Side-chain changes in a minibinder against a Panacea domain protein

The target is the antitoxin SocA-like Panacea domain-containing protein from Eubacteriales.

Target sequence: MNAIELSKNIIAYAAMNGYQVTNLKLQKTLYYVQGYYLARFGKPLFADEIVNWAYGPVVPEAYFKFCSYGAAPIEAEDIPNYFAGLGYGESGYICKVVNACLCRTARRLVEKTHTEDPWLNTFRNQTIDVMSIRDFFSKNDPLGIK

Starting binder sequence: QLRRLLAMNLSDEELQELVRRFWEKVERSGAASDALADRVQRRLFGPPYSDDDSSGISSAELAELRRQAALEMIDYLQ

The two are predicted to dock like this:
Amino acid sequence: MNAIELSKNIIAYAAMNGYQVTNLKLQKTLYYVQGYYLARFGKPLFADEIVNWAYGPVVPEAYFKFCSYGAAPIEAEDIPNYFAGLGYGESGYICKVVNACLCRTARRLVEKTHTEDPWLNTFRNQTIDVMSIRDFFSKNDPLGIK
Amino acid sequence: QLRRLLAMNLSDEELQELVRRFWEKVERSGAASDALADRVQRRLFGPPYSDDDSSGISSAELAELRRQAALEMIDYLQ
Repeated sequence: MNAIELSKNIIAYAAMNGYQVTNLKLQKTLYYVQGYYLARFGKPLFADEIVNWAYGPVVPEAYFKFCSYGAAPIEAEDIPNYFAGLGYGESGYICKVVNACLCRTARRLVEKTHTEDPWLNTFRNQTIDVMSIRDFFSKNDPLGIK
Repeated sequence: QLRRLLAMNLSDEELQELVRRFWEKVERSGAASDALADRVQRRLFGPPYSDDDSSGISSAELAELRRQAALEMIDYLQ
């Protein structure tokens, strides 16, 4: 799965559950999903890079895809099978992480990322090392889902 | 002036490509472009540092922020 495919699933899942998703909220959600997935399953969910931006970690490929919405909610596509192609139990865990992000504002998620080692230990506009992300989420539960 | 007309008429796909080219150049520039990149990001994410994700932004305001961001990116890439 790539980050754009994951994004479309997150947006559709959120819409079904009554949530609108902006590009900023989407970026925080992608970061936390990748972090928790890395810690839980030992491999990345997507290979797209995560980069240190002023507003916290960003997945540029997804950002570029949805940038035309500006700050407006992204329109959900009709996706009949959310997270299809993931193994048994993986989709349920991903939804748990997504739910934790959806119940928070984008601002609060950004503020949380600014206190976390992956963002803090990466220079502005540089790739956040995947092993740094995995190590952090292996030792911490920033969204309190565990 | 031509740059301004281009910025007003970008398709979604053209904006996506402009943002990609801009970002690629920022990554190569080290810290020198950080302030510009931060300003462009703020405009394209919008003024959304409120606790209320549902804060209204008019379509006219969104269009202006998009135009301002596009102009700065076009100028930087020249």

All structures and outcomes described here are computed predictions, and none rests on a binding measurement.

The first round makes the change R66H in helix 4 of the binder, where Arg66 only grazes the target's Ser68. Predicted binding is greatly reduced, and the starting sequence remains the working design. His66 rests against Ser68, so the contacts do not explain the loss. The long, charged arginine may matter to the binder in some way other than direct contact.

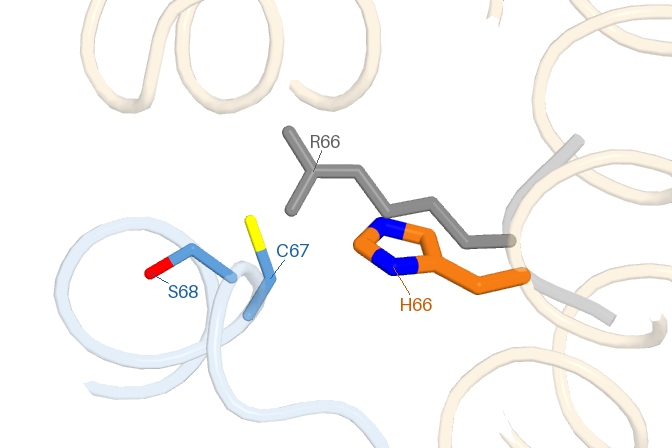
R66H beside target Cys67 and Ser68, with the old side chain in gray, the new one in orange and the target's residues in blue. Here and below, any dashes link polar atoms that lie close in one sampled model; a bond that most other predictions lack is treated as absent in the text.

Round 2 introduces E27R in helix 2, replacing a glutamate that lightly touches target Val51, Asn125 and Gln126. The variant is predicted to bind more tightly and becomes the working design. Arg27 forms a salt bridge with target Glu49, packs against Asn125, and hydrogen bonds to the Asn125 backbone and to Thr127. The gain probably comes from exchanging a negative charge near Glu49 for a positive one on a long side chain that can also donate hydrogen bonds.

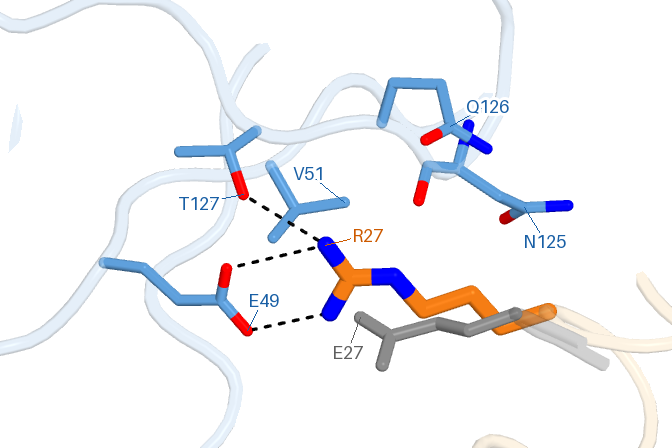
E27R with target Glu49, Val51, Asn125, Gln126 and Thr127.

In round 3, L62V shortens a helix 4 leucine that has no consistent contact with the target in the working design. This change comes out ahead in the prediction and is carried forward. Val62 brushes target Ser68, Tyr69, Gly70 and Ala72. Elsewhere, binder Leu44 regains a contact with target Tyr63 that lapsed in the previous round, while binder Tyr49 leaves target Arg107. The smaller side chain may let the helix settle more comfortably, although such light contacts are thin evidence.

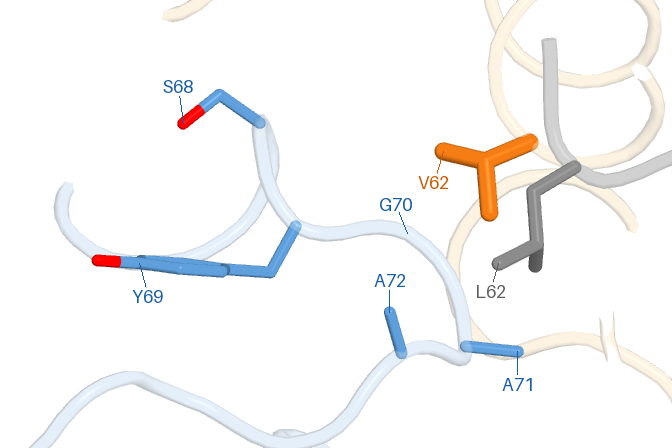
L62V and the target stretch from Ser68 to Ala72.

Round 4 combines L44P/R66T. Leu44, in helix 3, packs against target Tyr63, and Arg66 lies at the edge of target Ser68. The pair is predicted to be strongly deleterious and is discarded. No reliable binding arrangement emerges. Proline lacks the amide hydrogen needed for helical hydrogen bonding and could distort helix 3, but replacing Arg66 was already costly in round 1, so the blame cannot be divided.

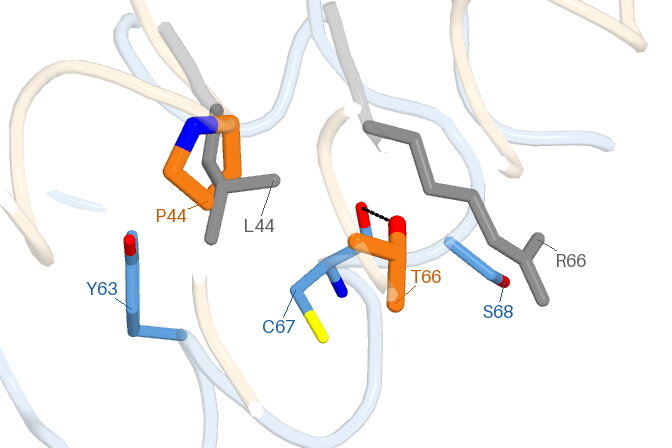
L44P/R66T with target Tyr63, Cys67 and Ser68.

The change in round 5 is P48L, at a loop proline that just reaches target Arg107. Predicted binding is essentially unchanged, and the proline stays. Leu48 packs against target Tyr55 and Arg107. The added contact may be too peripheral to matter, or may be offset by the loss of proline's rigidity.

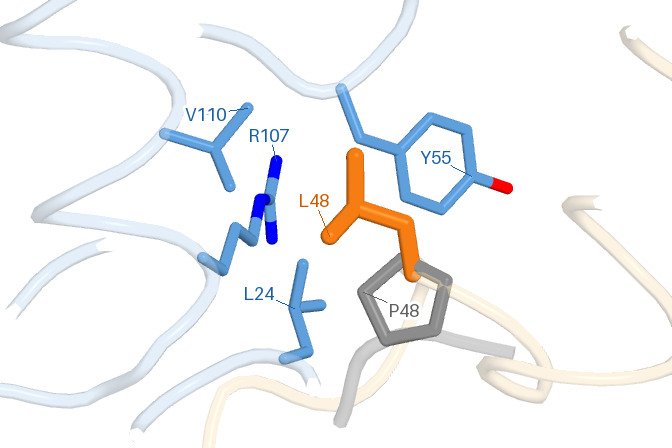
P48L near target Leu24, Tyr55, Arg107 and Val110.

Further along that loop, round 6 tests S54G at a serine with no stable target contact. The change is predicted to be neutral and is not retained. Gly54 skims target Thr22, Ala71, Ala72 and Pro73, and binder Arg66 gains a hydrogen bond to the backbone of target Ser68. The serine side chain appears to contribute little.

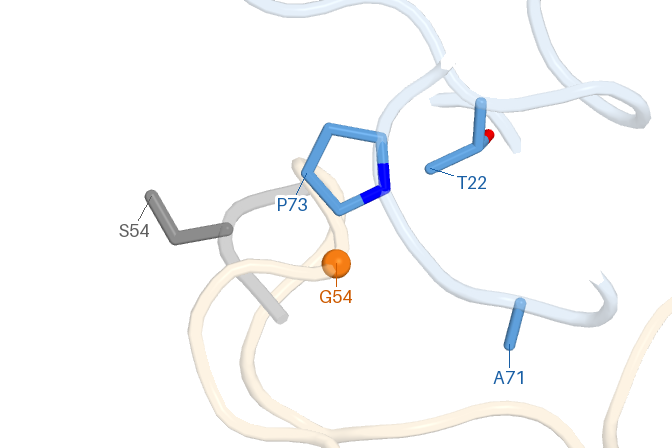
S54G near target Thr22, Ala71 and Pro73, with the old binder superposed on the new pose.

Round 7 turns to helix 2 with V19I. Val19 sits against a hydrophobic patch formed by target Tyr63, Phe64 and Cys67. The variant is a poorer predicted binder, so valine is kept. Ile19 touches the same residues, and binder Asp12 gains a hydrogen bond to target Ser68, so no missing contact accounts for the result. Valine may already fill the space, leaving little room for another carbon.

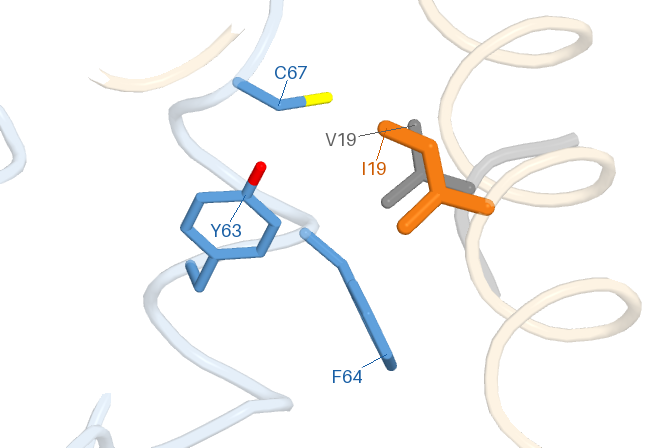
V19I against target Tyr63, Phe64 and Cys67.

Round 8 pairs W23F/Q41E. Trp23, in helix 2, lies against target Val51, Trp53, Pro60, Phe64 and Asn125, while Gln41, in helix 3, also packs on Trp53. Predicted binding stays about level, and neither change is adopted. Phe23 retains only Trp53 and Phe64. Glu41 packs against target Trp53, Ala54 and Tyr55 and hydrogen bonds to the backbone of the latter two. A loss at one position could be cancelling a gain at the other, or both changes could be neutral.

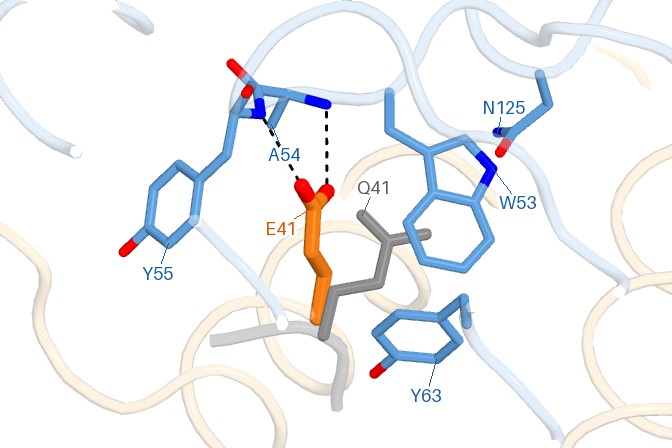
Q41E with target Trp53, Ala54, Tyr55, Tyr63 and Asn125.

In round 9 the changes are Q16L/V62T. Gln16, in helix 2, packs against target Phe64 and Lys65 and hydrogen bonds to the Lys65 backbone, and Val62 lightly meets the target around Gly70. The variant falls far behind in the prediction and is dropped. The model cannot place it on the target with confidence. Leucine cannot make the glutamine's side-chain hydrogen bond, and threonine puts a hydroxyl in place of a valine methyl group; either could be responsible.

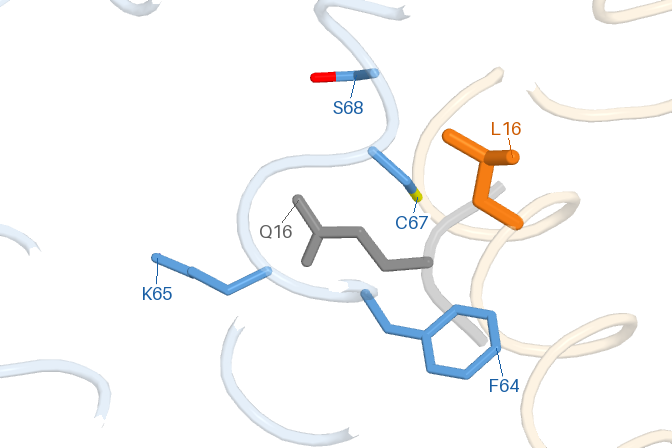
Q16L beside target Phe64, Lys65, Cys67 and Ser68.

Round 10 applies L44V to the helix 3 leucine that rests on target Tyr63. The variant is predicted to bind more weakly, and Leu44 is retained. Val44 still meets Tyr63, adds target Cys67 and makes a main-chain hydrogen bond with target Ala71, so the contacts alone would not suggest a loss. Valine, like proline, suits a helix less well than leucine, which may be the underlying cost.

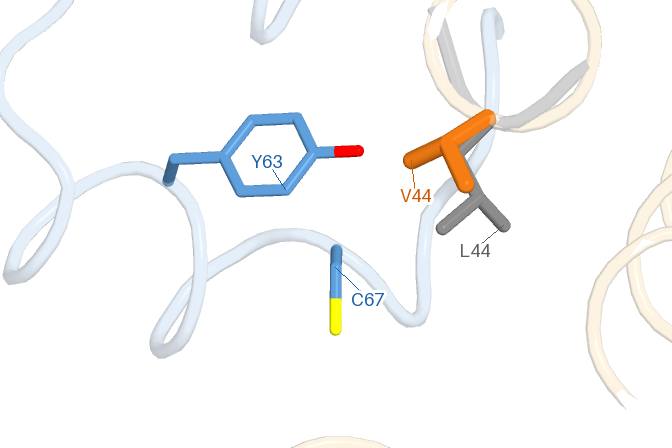
L44V with target Tyr63 and Cys67.

Round 11 alters helix 2 with D12Q/V19L. Asp12 packs against target Ser68, and Val19 occupies the patch of Tyr63, Phe64 and Cys67. Predicted binding is reduced, and the working design stands. Leu19 loses Tyr63, while Gln12 takes up a hydrogen bond to the target's Lys65 backbone and binder Gln16 loses its own. The effects cannot be separated, but the result agrees with round 7 in suggesting limited room at position 19.

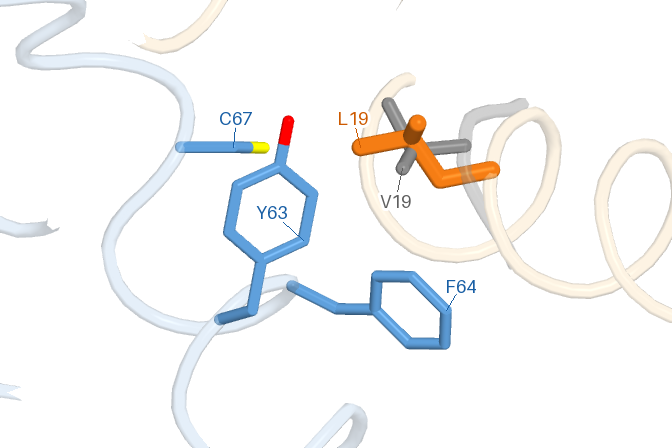
V19L against target Tyr63, Phe64 and Cys67.

Round 12 examines R27Q, replacing the arginine that pairs with target Glu49 and hydrogen bonds to Thr127. The change is predicted to be deleterious and is set aside. Gln27 makes backbone hydrogen bonds with target Asn125 and Gln126, but neither of the arginine's interactions survives. Since both glutamate and glutamine trail arginine, positive charge and reach seem to matter more here than polarity alone.

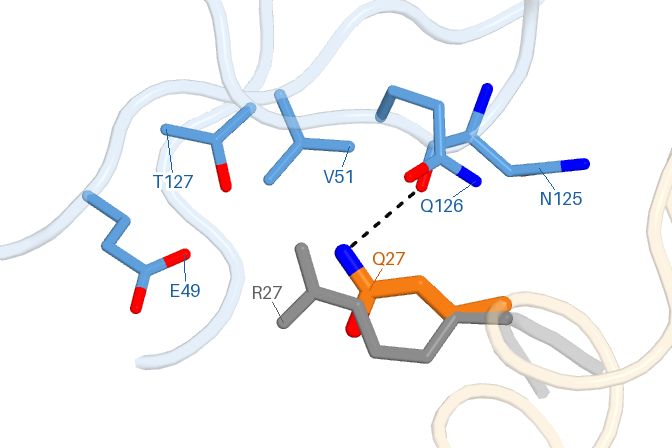
R27Q with target Glu49, Val51, Asn125, Gln126 and Thr127.

In round 13, R66L puts a hydrophobic residue in place of the arginine that skirts target Ser68. The variant is a much poorer predicted binder and is not kept. It yields no dependable pose. Every replacement of Arg66 has now accompanied a large predicted loss, which its faint contact does not explain. A role in the binder's own fold or charge balance is possible.

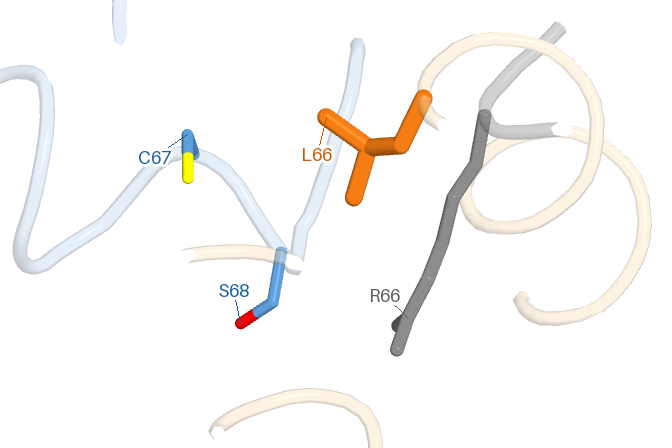
R66L near target Cys67 and Ser68, with the variant superposed on the earlier design's pose.

Round 14 brings together W23F/Q41H. As before, Trp23 spans target Val51, Trp53, Pro60, Phe64 and Asn125, and Gln41 leans on Trp53. Predicted binding is improved, and both changes enter the working design. Phe23 keeps all of the tryptophan's partners except Asn125. His41 packs against target Trp53 and Tyr63 and hydrogen bonds to Tyr63. This variant differs from that of round 8 only at position 41, which points to an advantage of histidine over glutamate, plausibly because its polar ring suits these aromatic neighbours. The separate effect of Phe23 remains unknown.

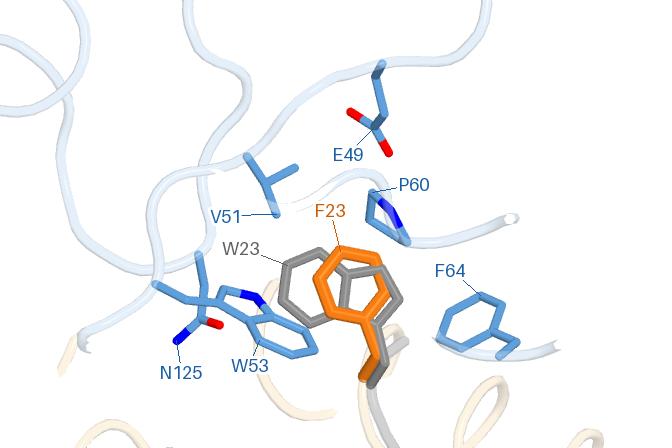
W23F among target Glu49, Val51, Trp53, Pro60, Phe64 and Asn125.

Round 15 repeats P48L in the new working design, where Pro48 has no lasting target contact. The variant comes out neither ahead nor behind in the prediction, and proline is retained. Leu48 again reaches target Tyr55, suggesting that extra hydrophobic contact from this loop position offers little.

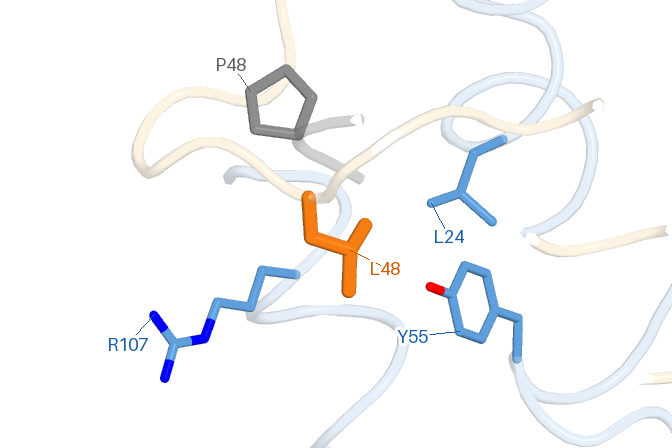
P48L near target Leu24, Tyr55 and Arg107.

Round 16 makes the change L65Q in helix 4, at a leucine that does not steadily touch the target. Predicted binding is effectively unchanged, and the working design keeps Leu65. Gln65 also stays clear of the target, which probably explains why a polar residue is tolerated.

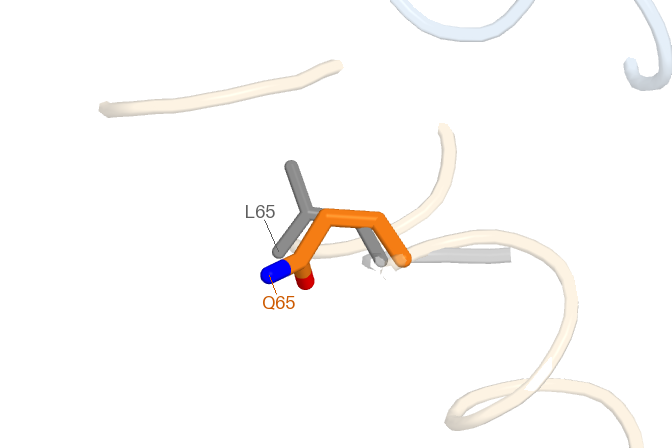
L65Q, with no target residue near enough to be drawn.

In round 17, H41I replaces the histidine that packs against target Trp53 and Tyr63 and hydrogen bonds to the latter. The variant is predicted to bind more weakly, so His41 stays. Ile41 holds only Trp53. In addition, binder Phe23 loses target Val51 and Pro60, and binder Arg42 loses target Tyr55. Hydrophobic bulk seems to be no substitute for a ring that can hydrogen bond and may also help seat its neighbours.

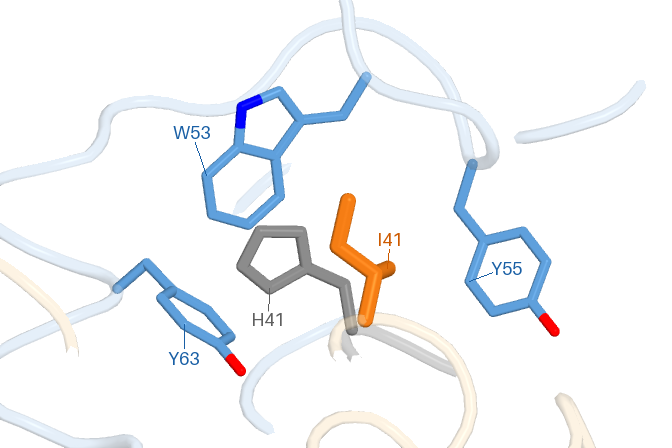
H41I with target Trp53, Tyr55 and Tyr63.

Round 18 tests F45K in helix 3. Phe45 nestles among target Asn23, Leu24, Gln27, Trp53, Tyr55 and Tyr63, and its main chain hydrogen bonds to that of Ala71. The variant comes out behind in the prediction and is not adopted. Lys45 retains only Tyr55, while binder Phe23 loses target Val51 and Pro60 and binder His41 loses its hydrogen bond. A flexible, charged chain is probably a poor filler for this aromatic-lined pocket.

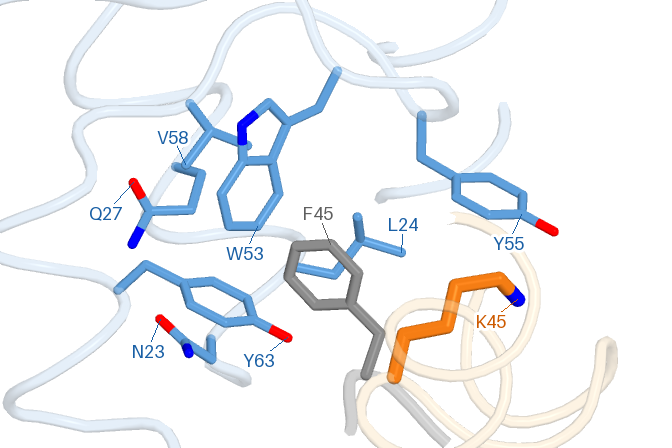
F45K among target Asn23, Leu24, Gln27, Trp53, Tyr55, Val58 and Tyr63.

The best design overall is that of round 14, which carries W23F/E27R/Q41H/L62V. It is predicted to bind much more tightly than the starting design, and its interface is modelled with confidence.

Final binder sequence: QLRRLLAMNLSDEELQELVRRFFEKVRRSGAASDALADRVHRRLFGPPYSDDDSSGISSAEVAELRRQAALEMIDYLQ

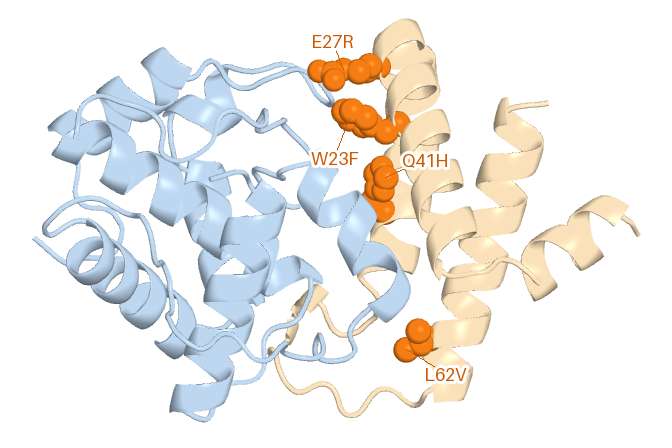
The final complex, with the target in pale blue, the binder in pale orange and the side chains that differ from the start as orange spheres.

The predictions favor a binder whose helices 2 and 3 cover the target's aromatic surface of Trp53, Tyr55, Tyr63 and Phe64. On the binder, this means a compact valine at 19, an aromatic ring at 23, a hydrogen-bonding histidine at 41, leucine at 44 and phenylalanine in the pocket at 45. Around this core they favor arginine at 27, facing target Glu49, and in helix 4 valine at 62 and arginine at 66, although the basis of those last two preferences is unclear.

Binder Gln16 is worth preserving for its hydrogen bond to the target's Lys65 backbone, though it was never changed alone. The modelled interface also has salt bridges, all untested, from binder Arg20, Asp38, Asp51 and Asp53 to target Glu61, Arg124, Arg107 and Lys25, respectively. Binder positions 48, 54 and 65 tolerate the changes tried without predicted gain. The predictions argue against larger side chains at 19, loss of the positive charge at 27, isoleucine at 41, poor helix formers at 44, lysine at 45 and replacement of Arg66.